The target is a bacterial type II toxin-antitoxin system toxin of the RelE/ParE family.

Target sequence: MRPRHKYEVKIMPHATRSLKKLNRDRELLERIDREIQSLVENPRPQGCKKLRSSKHDNLYRLRVGDWRILYAIEDDKLIVLILEVVRRDSAYIDI

Starting nanobody binder, numbered sequentially along the chain: DVQLQASGGGSVQAGGSLRLSCVASQNISNSWNVGWYRQVPGSQRERVALIFGGALFYAGSVEGRFTISRDNAKNSIYLQMNNLKPEDSAVYYCRARLGRLYWGQGTQVTVSS

In silico complex, binder last:
């Protein structure tokens, strides 16, 4: 049974700047909105991947076409923090 | 189910202002993405303004002139429209999403030159 808790989604400043650069691409922004909003009901949807990090154990990514959404889950607070929106071919993601 | 009631449309001369209001039938917390869209006959509904995870997004054609806001205590979403132009004439719809997408009924805005 999937968790019945609803998470609050917060978009952090770096991700906000990335999303604003995409504002002119209506179709892409709407698709990203839909995928991020699905995290409200299920912060670990099919297709997400937990990122391996020696410093953080709560980092995840979700793919949306050629883009990745990097986020953190704080289960104890029921919060999802959207950290970055980058293209899949980005060489460095240092969050 | 969530119902959204939009109001505040009307006729105004170019350069004028209007404020649209949208009241939700239940609490709309910060987890809800809320926004305003508009549509002219024969065109697709277009995004005007969106509050998304606390960040504000505007269509380029309205940036600097329109301000979206919300008052969660009143379950309300607002659009302050300043310096209106004839091309802003449309039916305006409020939208709210928490997983599922809900639309309000439209309210007509008519800007005459």
């Amino acid at each position: 049974m999937r968790p019945r808790h609803k998470y609050e989604v917060k978009i952090m400043p770096h991700a906000t700047r990335s999303l604003k650069k995409l504002n002119r691409d209506r179709e892409l922004l709407e698709r990203i909105d839909r995928e991020i909003q699905s995290l409200v009901e299920n912060p670990r949807p099919q297709g997400c991947k937990k990122l391996r990090s020696s410093k953080h154990d709560n980092l995840y990514r979700l793919r949306v076409g050629d883009w990745r959404i990097l986020y953190a889950i704080e289960d104890d607070k029921l919060i999802v923090l959207i950290l970055e929106v980058v293209r899949r071919d980005s060489a460095y993601i240092d969050i | 189910d969530v119902q959204l009631q939009a109001s505040g449309g009307g006729s105004v001369q170019a350069g004028g202002s209007l404020r649209l209001s949208c009241v939700a039938s239940q609490n709309i917390s910060n987890s809800w993405n809320v926004g305003w869209y508009r549509q002219v006959p024969g065109s697709q509904r277009e995004r005007v303004a969106l509050i998304f995870g606390g960040a504000l997004f505007y269509a380029g054609s309205v940036e600097g002139r329109f301000t979206i806001s919300r008052d969660n205590a009143k379950n309300s979403i607002y659009l302050q429209m300043n310096n209106l132009k004839p091309e802003d004439s449309a039916v305006y719809y409020c939208r709210a999403r928490l997983g599922r997408l809900y639309w309000g009924q439209g309210t007509q805005v008519t800007v005459s030159s």

Every structure and effect described here is computed; none comes from a binding measurement.

## Mutant 1: L98→E

Does L98→E strengthen predicted binding? The binder's L98, in CDR3, rests against target K6.

Prediction: No, binding stays about the same. E98 forms a salt bridge with target K6 and touches target V40, but the cost of taking charges out of water may cancel the gain. The starting design remains the incumbent.

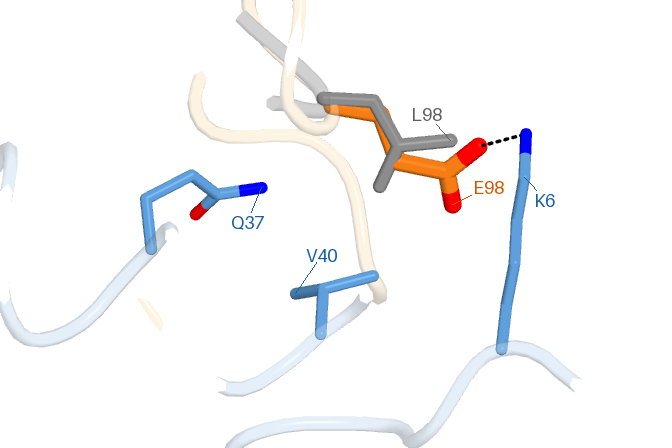
L98→E near target K6, Q37 and V40, with the old side chain gray, the new one orange and target residues blue. Each close-up shows one of several predicted models, with close polar atoms joined by dashes; the text follows the consensus of the predictions, so the two can differ.

## Mutant 2: R95→N

Is R95→N expected to bind better or worse than the incumbent? R95, in CDR3, makes salt bridges with E30 and D33 on a target helix.

Prediction: Worse; binding drops, and no reliable pose emerges. Short, neutral asparagine probably cannot serve this acidic pair.

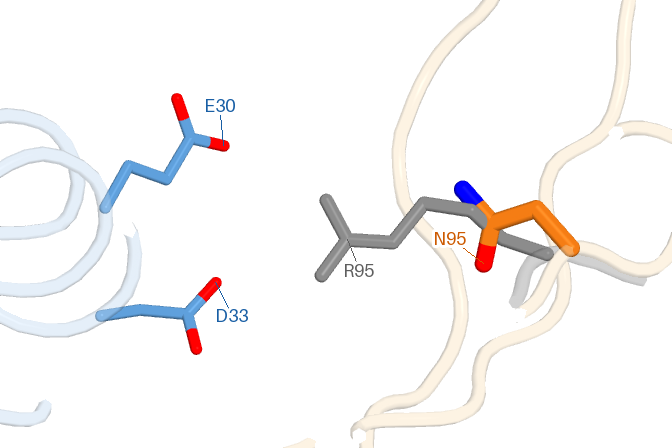
R95→N with target E30 and D33.

## Mutant 3: L56→G

Is L56→G predicted to bind more tightly? L56, in CDR2, only grazes target K20.

Prediction: No, about as tightly. G56 hydrogen-bonds to target K20 through its backbone and binder F52 and F57 gain packing, while binder N33 loses its hydrogen bond to target Q37. The leucine seems dispensable, but the incumbent stands.

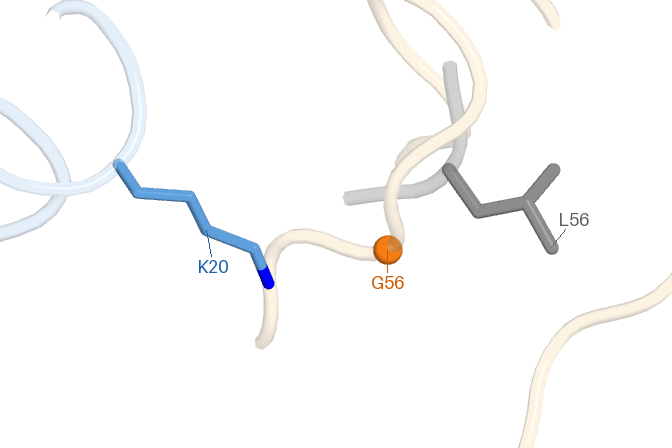
L56→G beside target K20.

## Mutant 4: F57→Y

Is F57→Y tolerated without loss of predicted affinity? F57, in CDR2, lies against the target's helical L19 and K20.

Prediction: No, affinity is lost, and the placement becomes uncertain. The added hydroxyl may be too bulky or polar for this greasy patch.

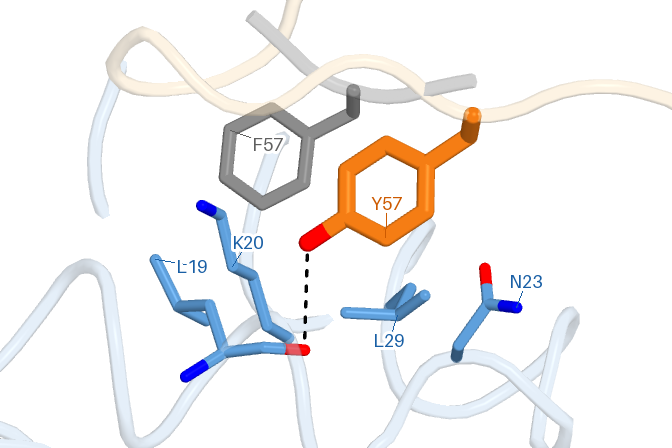
F57→Y among target L19, K20, N23 and L29.

## Mutant 5: S31→F

Would S31→F hurt modelled binding? S31, in CDR1, hydrogen-bonds to target Q37 through its backbone.

Prediction: Yes, it should hurt. No dependable pose is found. A backbone bond needs no particular side chain, so the ring may simply lack room.

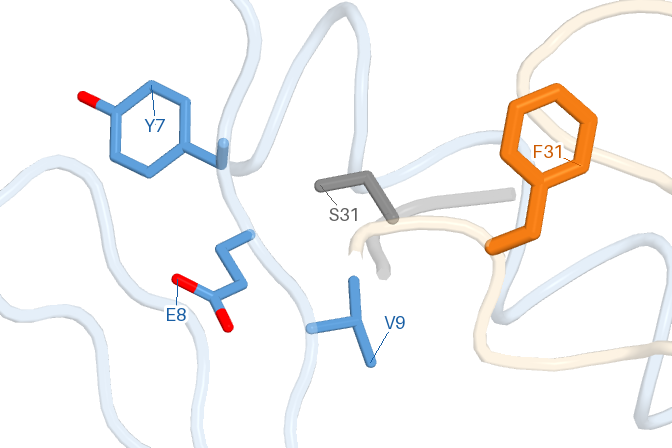
S31→F near target Y7, E8 and V9.

## Mutant 6: F57→L

Does F57→L strengthen computed binding? The incumbent still has its phenylalanine against target L19 and K20.

Prediction: Yes, binding strengthens, and this becomes the incumbent. L57 nestles against target K20, N23 and L29, while binder F52 reaches target L19. Binder S31 gains a hydrogen bond to the backbone of target V9, and binder N33 trades its bond to target Q37 for packing on D33. A smaller hydrophobic side chain may let CDR2 settle closer.

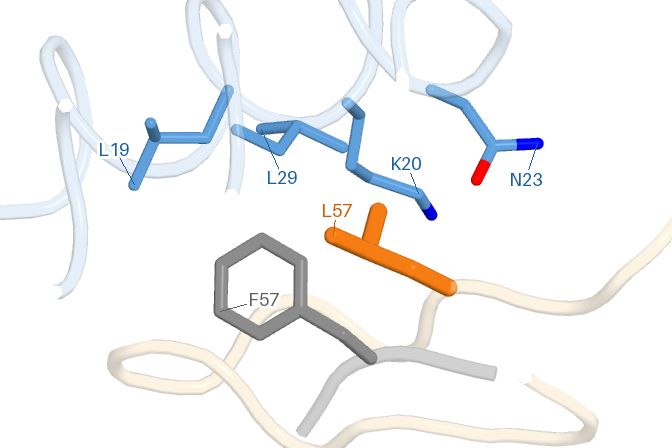
F57→L among target L19, K20, N23 and L29.

## Mutant 7: F52→E

Before ordering F52→E, is it expected to bind better or worse? F52, in CDR2, sits among target I11, L19, L29, I32, D33 and I36, a largely hydrophobic pocket between a strand and helices.

Prediction: Much worse; binding drops sharply, with no credible pose. Glutamate would bury a charge there, close to the like charge of target D33.

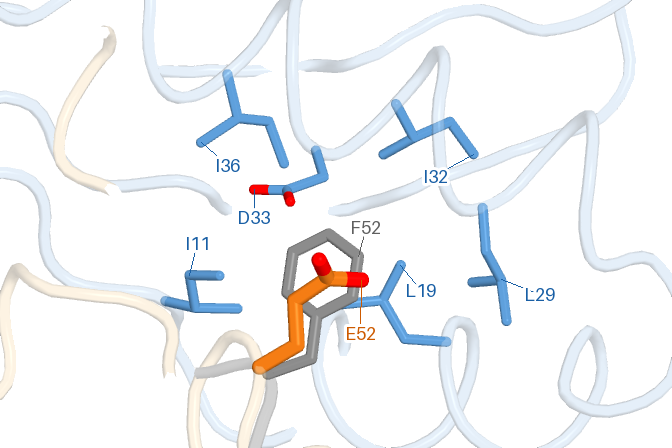
F52→E overlaid on the incumbent's pose, with target I11, L19, L29, I32, D33 and I36.

## Mutant 8: A55→T

Is A55→T predicted to bind more tightly? A55, in CDR2, touches target K20.

Prediction: No, less tightly. T55 keeps that contact and both packs against and hydrogen-bonds to target T16. However, binder F52 loses target L29, and binder R97 loses its packing on target D33. The larger residue may nudge more valuable contacts apart.

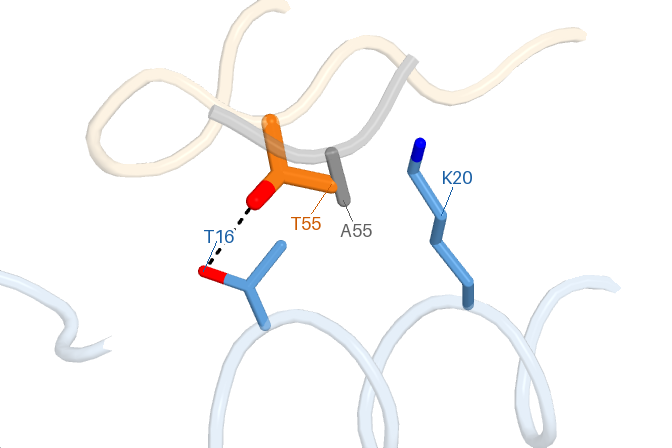
A55→T with target T16 and K20.

## Mutant 9: F52→R

Is F52→R tolerated? The binder's ring fills the hydrophobic pocket, with target D33 alongside.

Prediction: No, much affinity is lost, and the pose is unresolved. Arginine could in principle pair with target D33, but both charges fare badly here, suggesting that nonpolar packing matters more.

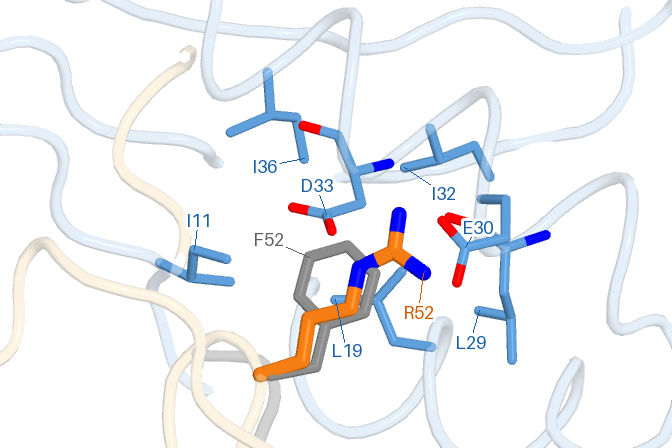
F52→R overlaid on the incumbent's pose, with target I11, L19, L29, E30, I32, D33 and I36.

## Mutant 10: L57→S

Would L57→S hurt predicted binding? The binder's L57 lies against target K20, N23 and L29.

Prediction: Yes, badly, leaving no trustworthy pose. Serine is probably too small and polar to cover this patch.

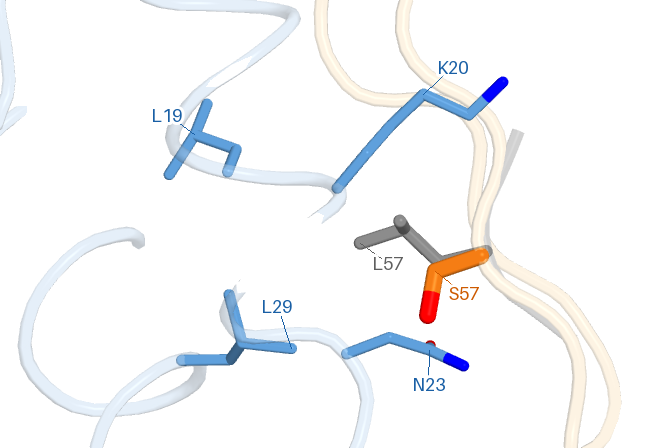
L57→S overlaid on the incumbent's pose, with target L19, K20, N23 and L29.

## Mutant 11: R97→H

Does R97→H strengthen modelled binding? In the incumbent, this CDR3 arginine forms salt bridges with target E30 and D33 and lies along D33, R34 and Q37.

Prediction: No, binding gets far weaker, and the placement is unclear. Histidine is shorter and mostly neutral, so it likely forfeits both bridges.

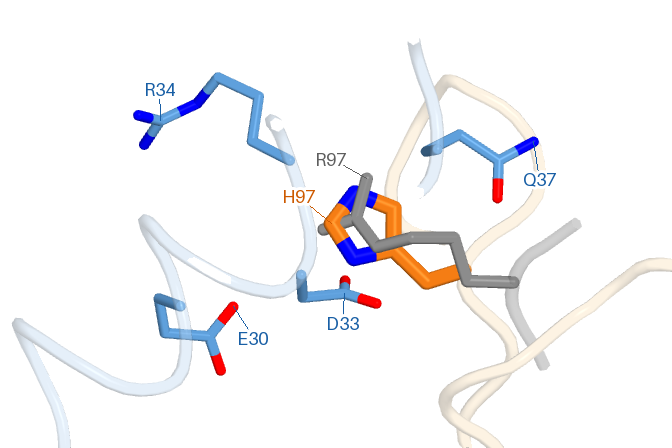
R97→H with target E30, D33, R34 and Q37.

## Mutant 12: R97→S

Is R97→S expected to bind better or worse? The binder's arginine spans the same target helix, pairing with E30 and D33.

Prediction: Far worse, again without a reliable pose. Both replacements point to a need for length and positive charge.

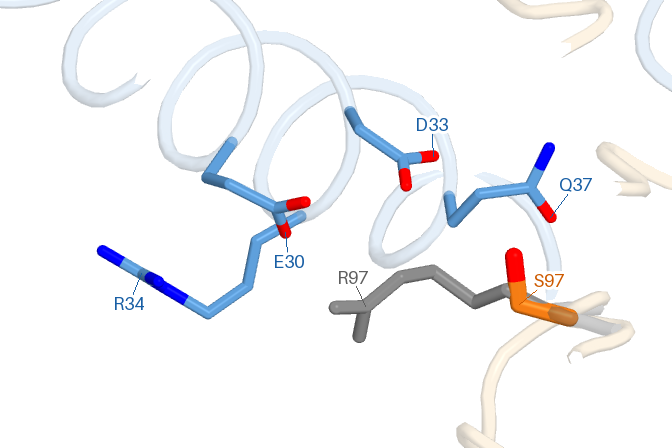
R97→S overlaid on the incumbent's pose, with target E30, D33, R34 and Q37.

## Mutant 13: F52→Y + L57→S + G99→N

Is F52→Y + L57→S + G99→N predicted to bind more tightly? The binder's F52 fills the pocket, its L57 covers target K20, N23 and L29, and its G99, in CDR3, makes a backbone hydrogen bond to target Q37.

Prediction: No, far less tightly, with no dependable pose. L57→S alone is already a large setback, so the other substitutions cannot be judged.

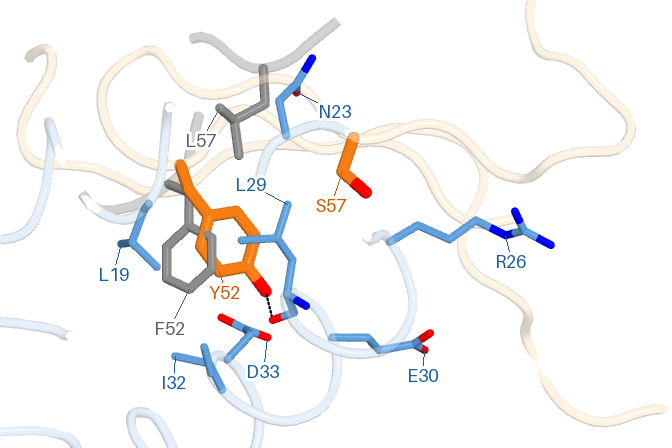
F52→Y + L57→S with target L19, N23, R26, L29, E30, I32 and D33.

## Mutant 14: L57→I

Is L57→I tolerated? It swaps the leucine touching target K20, N23 and L29 for its isomer.

Prediction: No, affinity falls steeply, and no convincing pose remains. Isoleucine branches nearer the backbone, so shape appears to matter here as well as hydrophobicity.

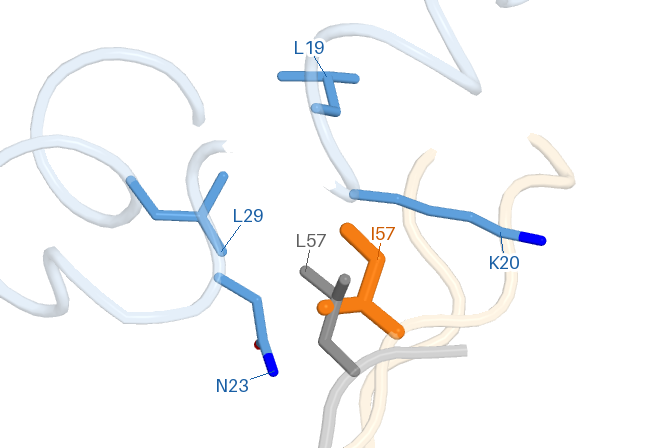
L57→I among target L19, K20, N23 and L29.

## Mutant 15: W32→H + V34→T + R100→Q

Would W32→H + V34→T + R100→Q hurt computed binding? The binder's W32 and V34 are in CDR1 and its R100 in CDR3; none steadily touches the target.

Prediction: No, it should help greatly, and all three join the incumbent. H32 just brushes target Q37, while T34 and Q100 make no lasting contact. Binder S31 gains packing on target V9, framework R47 reaches target R26, and binder G54 forms a backbone hydrogen bond to target T16. Binder L57 and L98 lose target L29 and V40, respectively. The benefit may come from altered loop shape, and no single substitution can be credited.

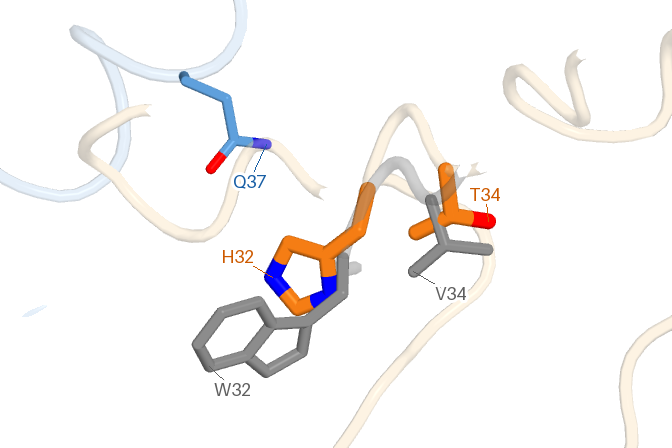
W32→H + V34→T near target Q37.

## Mutant 16: N30→S + F52→W + Y58→N

Does N30→S + F52→W + Y58→N strengthen predicted binding? The binder's N30, in CDR1, hydrogen-bonds to the backbone of target I11, and its F52 fills the pocket. Its Y58, in CDR2, bonds through its own backbone to N23 in a target loop.

Prediction: No, binding gets much weaker. N58 keeps its bond, but S30 loses contact, W52 misses target I11 and L29, and binder G54 releases target T16. Poorer pocket fit and lost hydrogen bonds may both contribute, but their effects cannot be separated.

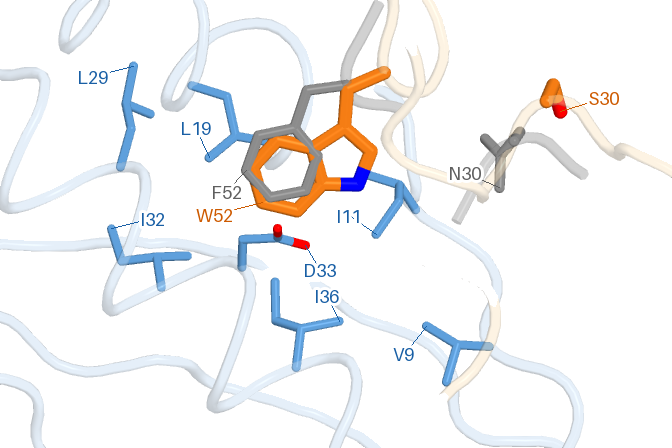
F52→W + N30→S with target V9, I11, L19, L29, I32, D33 and I36.

## Mutant 17: Y58→E

Is Y58→E expected to bind better or worse? The binder's Y58 holds target N23 by a backbone hydrogen bond.

Prediction: Worse; binding drops. The pose shifts, and E58 loses that bond and only skims target K20. Binder G53 and A55 gain contacts with target I11, but binder S31 leaves target V9, and binder R47 loses target R26 and its bond to the N23 backbone. The tyrosine may help position this edge of the interface.

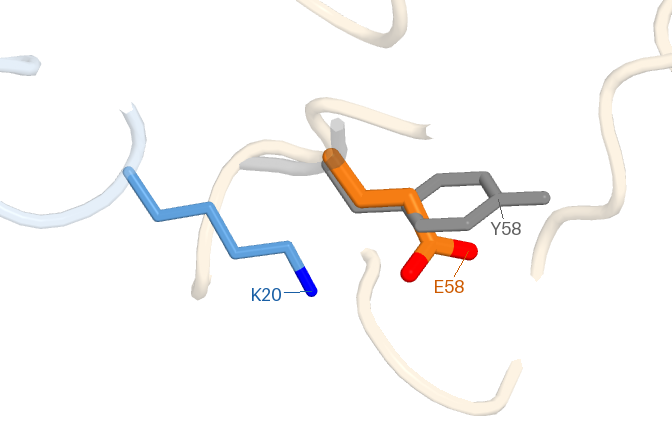
Y58→E near target K20, with the old binder overlaid on the new pose.

## Mutant 18: L98→I

Is L98→I predicted to bind more tightly? The binder's L98 now has only a glancing contact with target Q37.

Prediction: Yes, more tightly, making it the incumbent. I98 is just as peripheral, but binder N30 gains packing on target I11, and binder S31 adds a hydrogen bond to target Q37. Position 98's own contacts do not explain the gain.

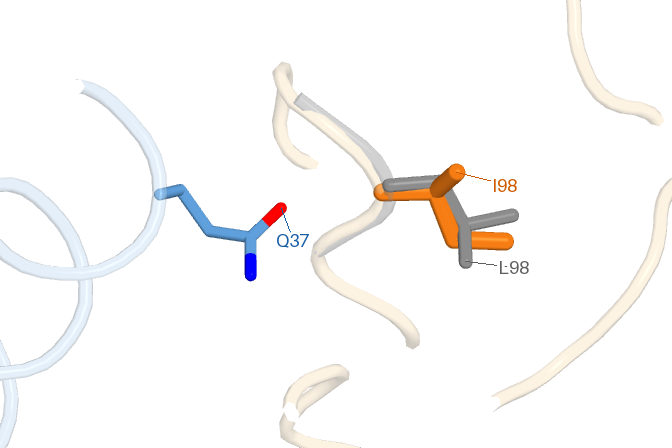
L98→I beside target Q37.

## What this target wants

The best design carries W32→H + V34→T + F57→L + L98→I + R100→Q. It is predicted to bind far better than the start, with a confidently modelled interface.

Final sequence: DVQLQASGGGSVQAGGSLRLSCVASQNISNSHNTGWYRQVPGSQRERVALIFGGALLYAGSVEGRFTISRDNAKNSIYLQMNNLKPEDSAVYYCRARIGQLYWGQGTQVTVSS

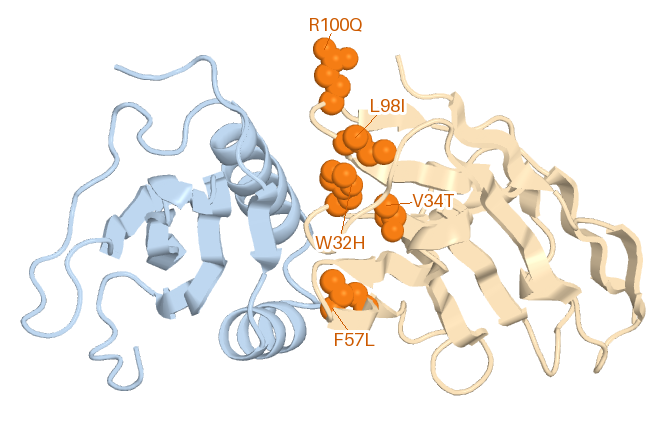
The final complex, with the target pale blue, the binder pale orange and side chains that differ from the start as orange spheres.

The predictions favor phenylalanine at binder position 52, filling the hydrophobic pocket, and arginines at 95 and 97, pairing with target E30 and D33. At binder position 57, beside target N23, they prefer leucine to every alternative tried.

Around this core, they favor keeping the binder's small S31 and A55, its N30 against the target strand, and its R47 and Y58 at target N23. They also favor I98 and the combination of H32, T34 and Q100, although these hardly touch the target.

They argue against charge at binder position 52, shorter neutral residues at 95 or 97, extra bulk at 31 or 55, and glutamate at 58. A new salt bridge or hydrogen bond at the rim does not by itself improve predicted binding.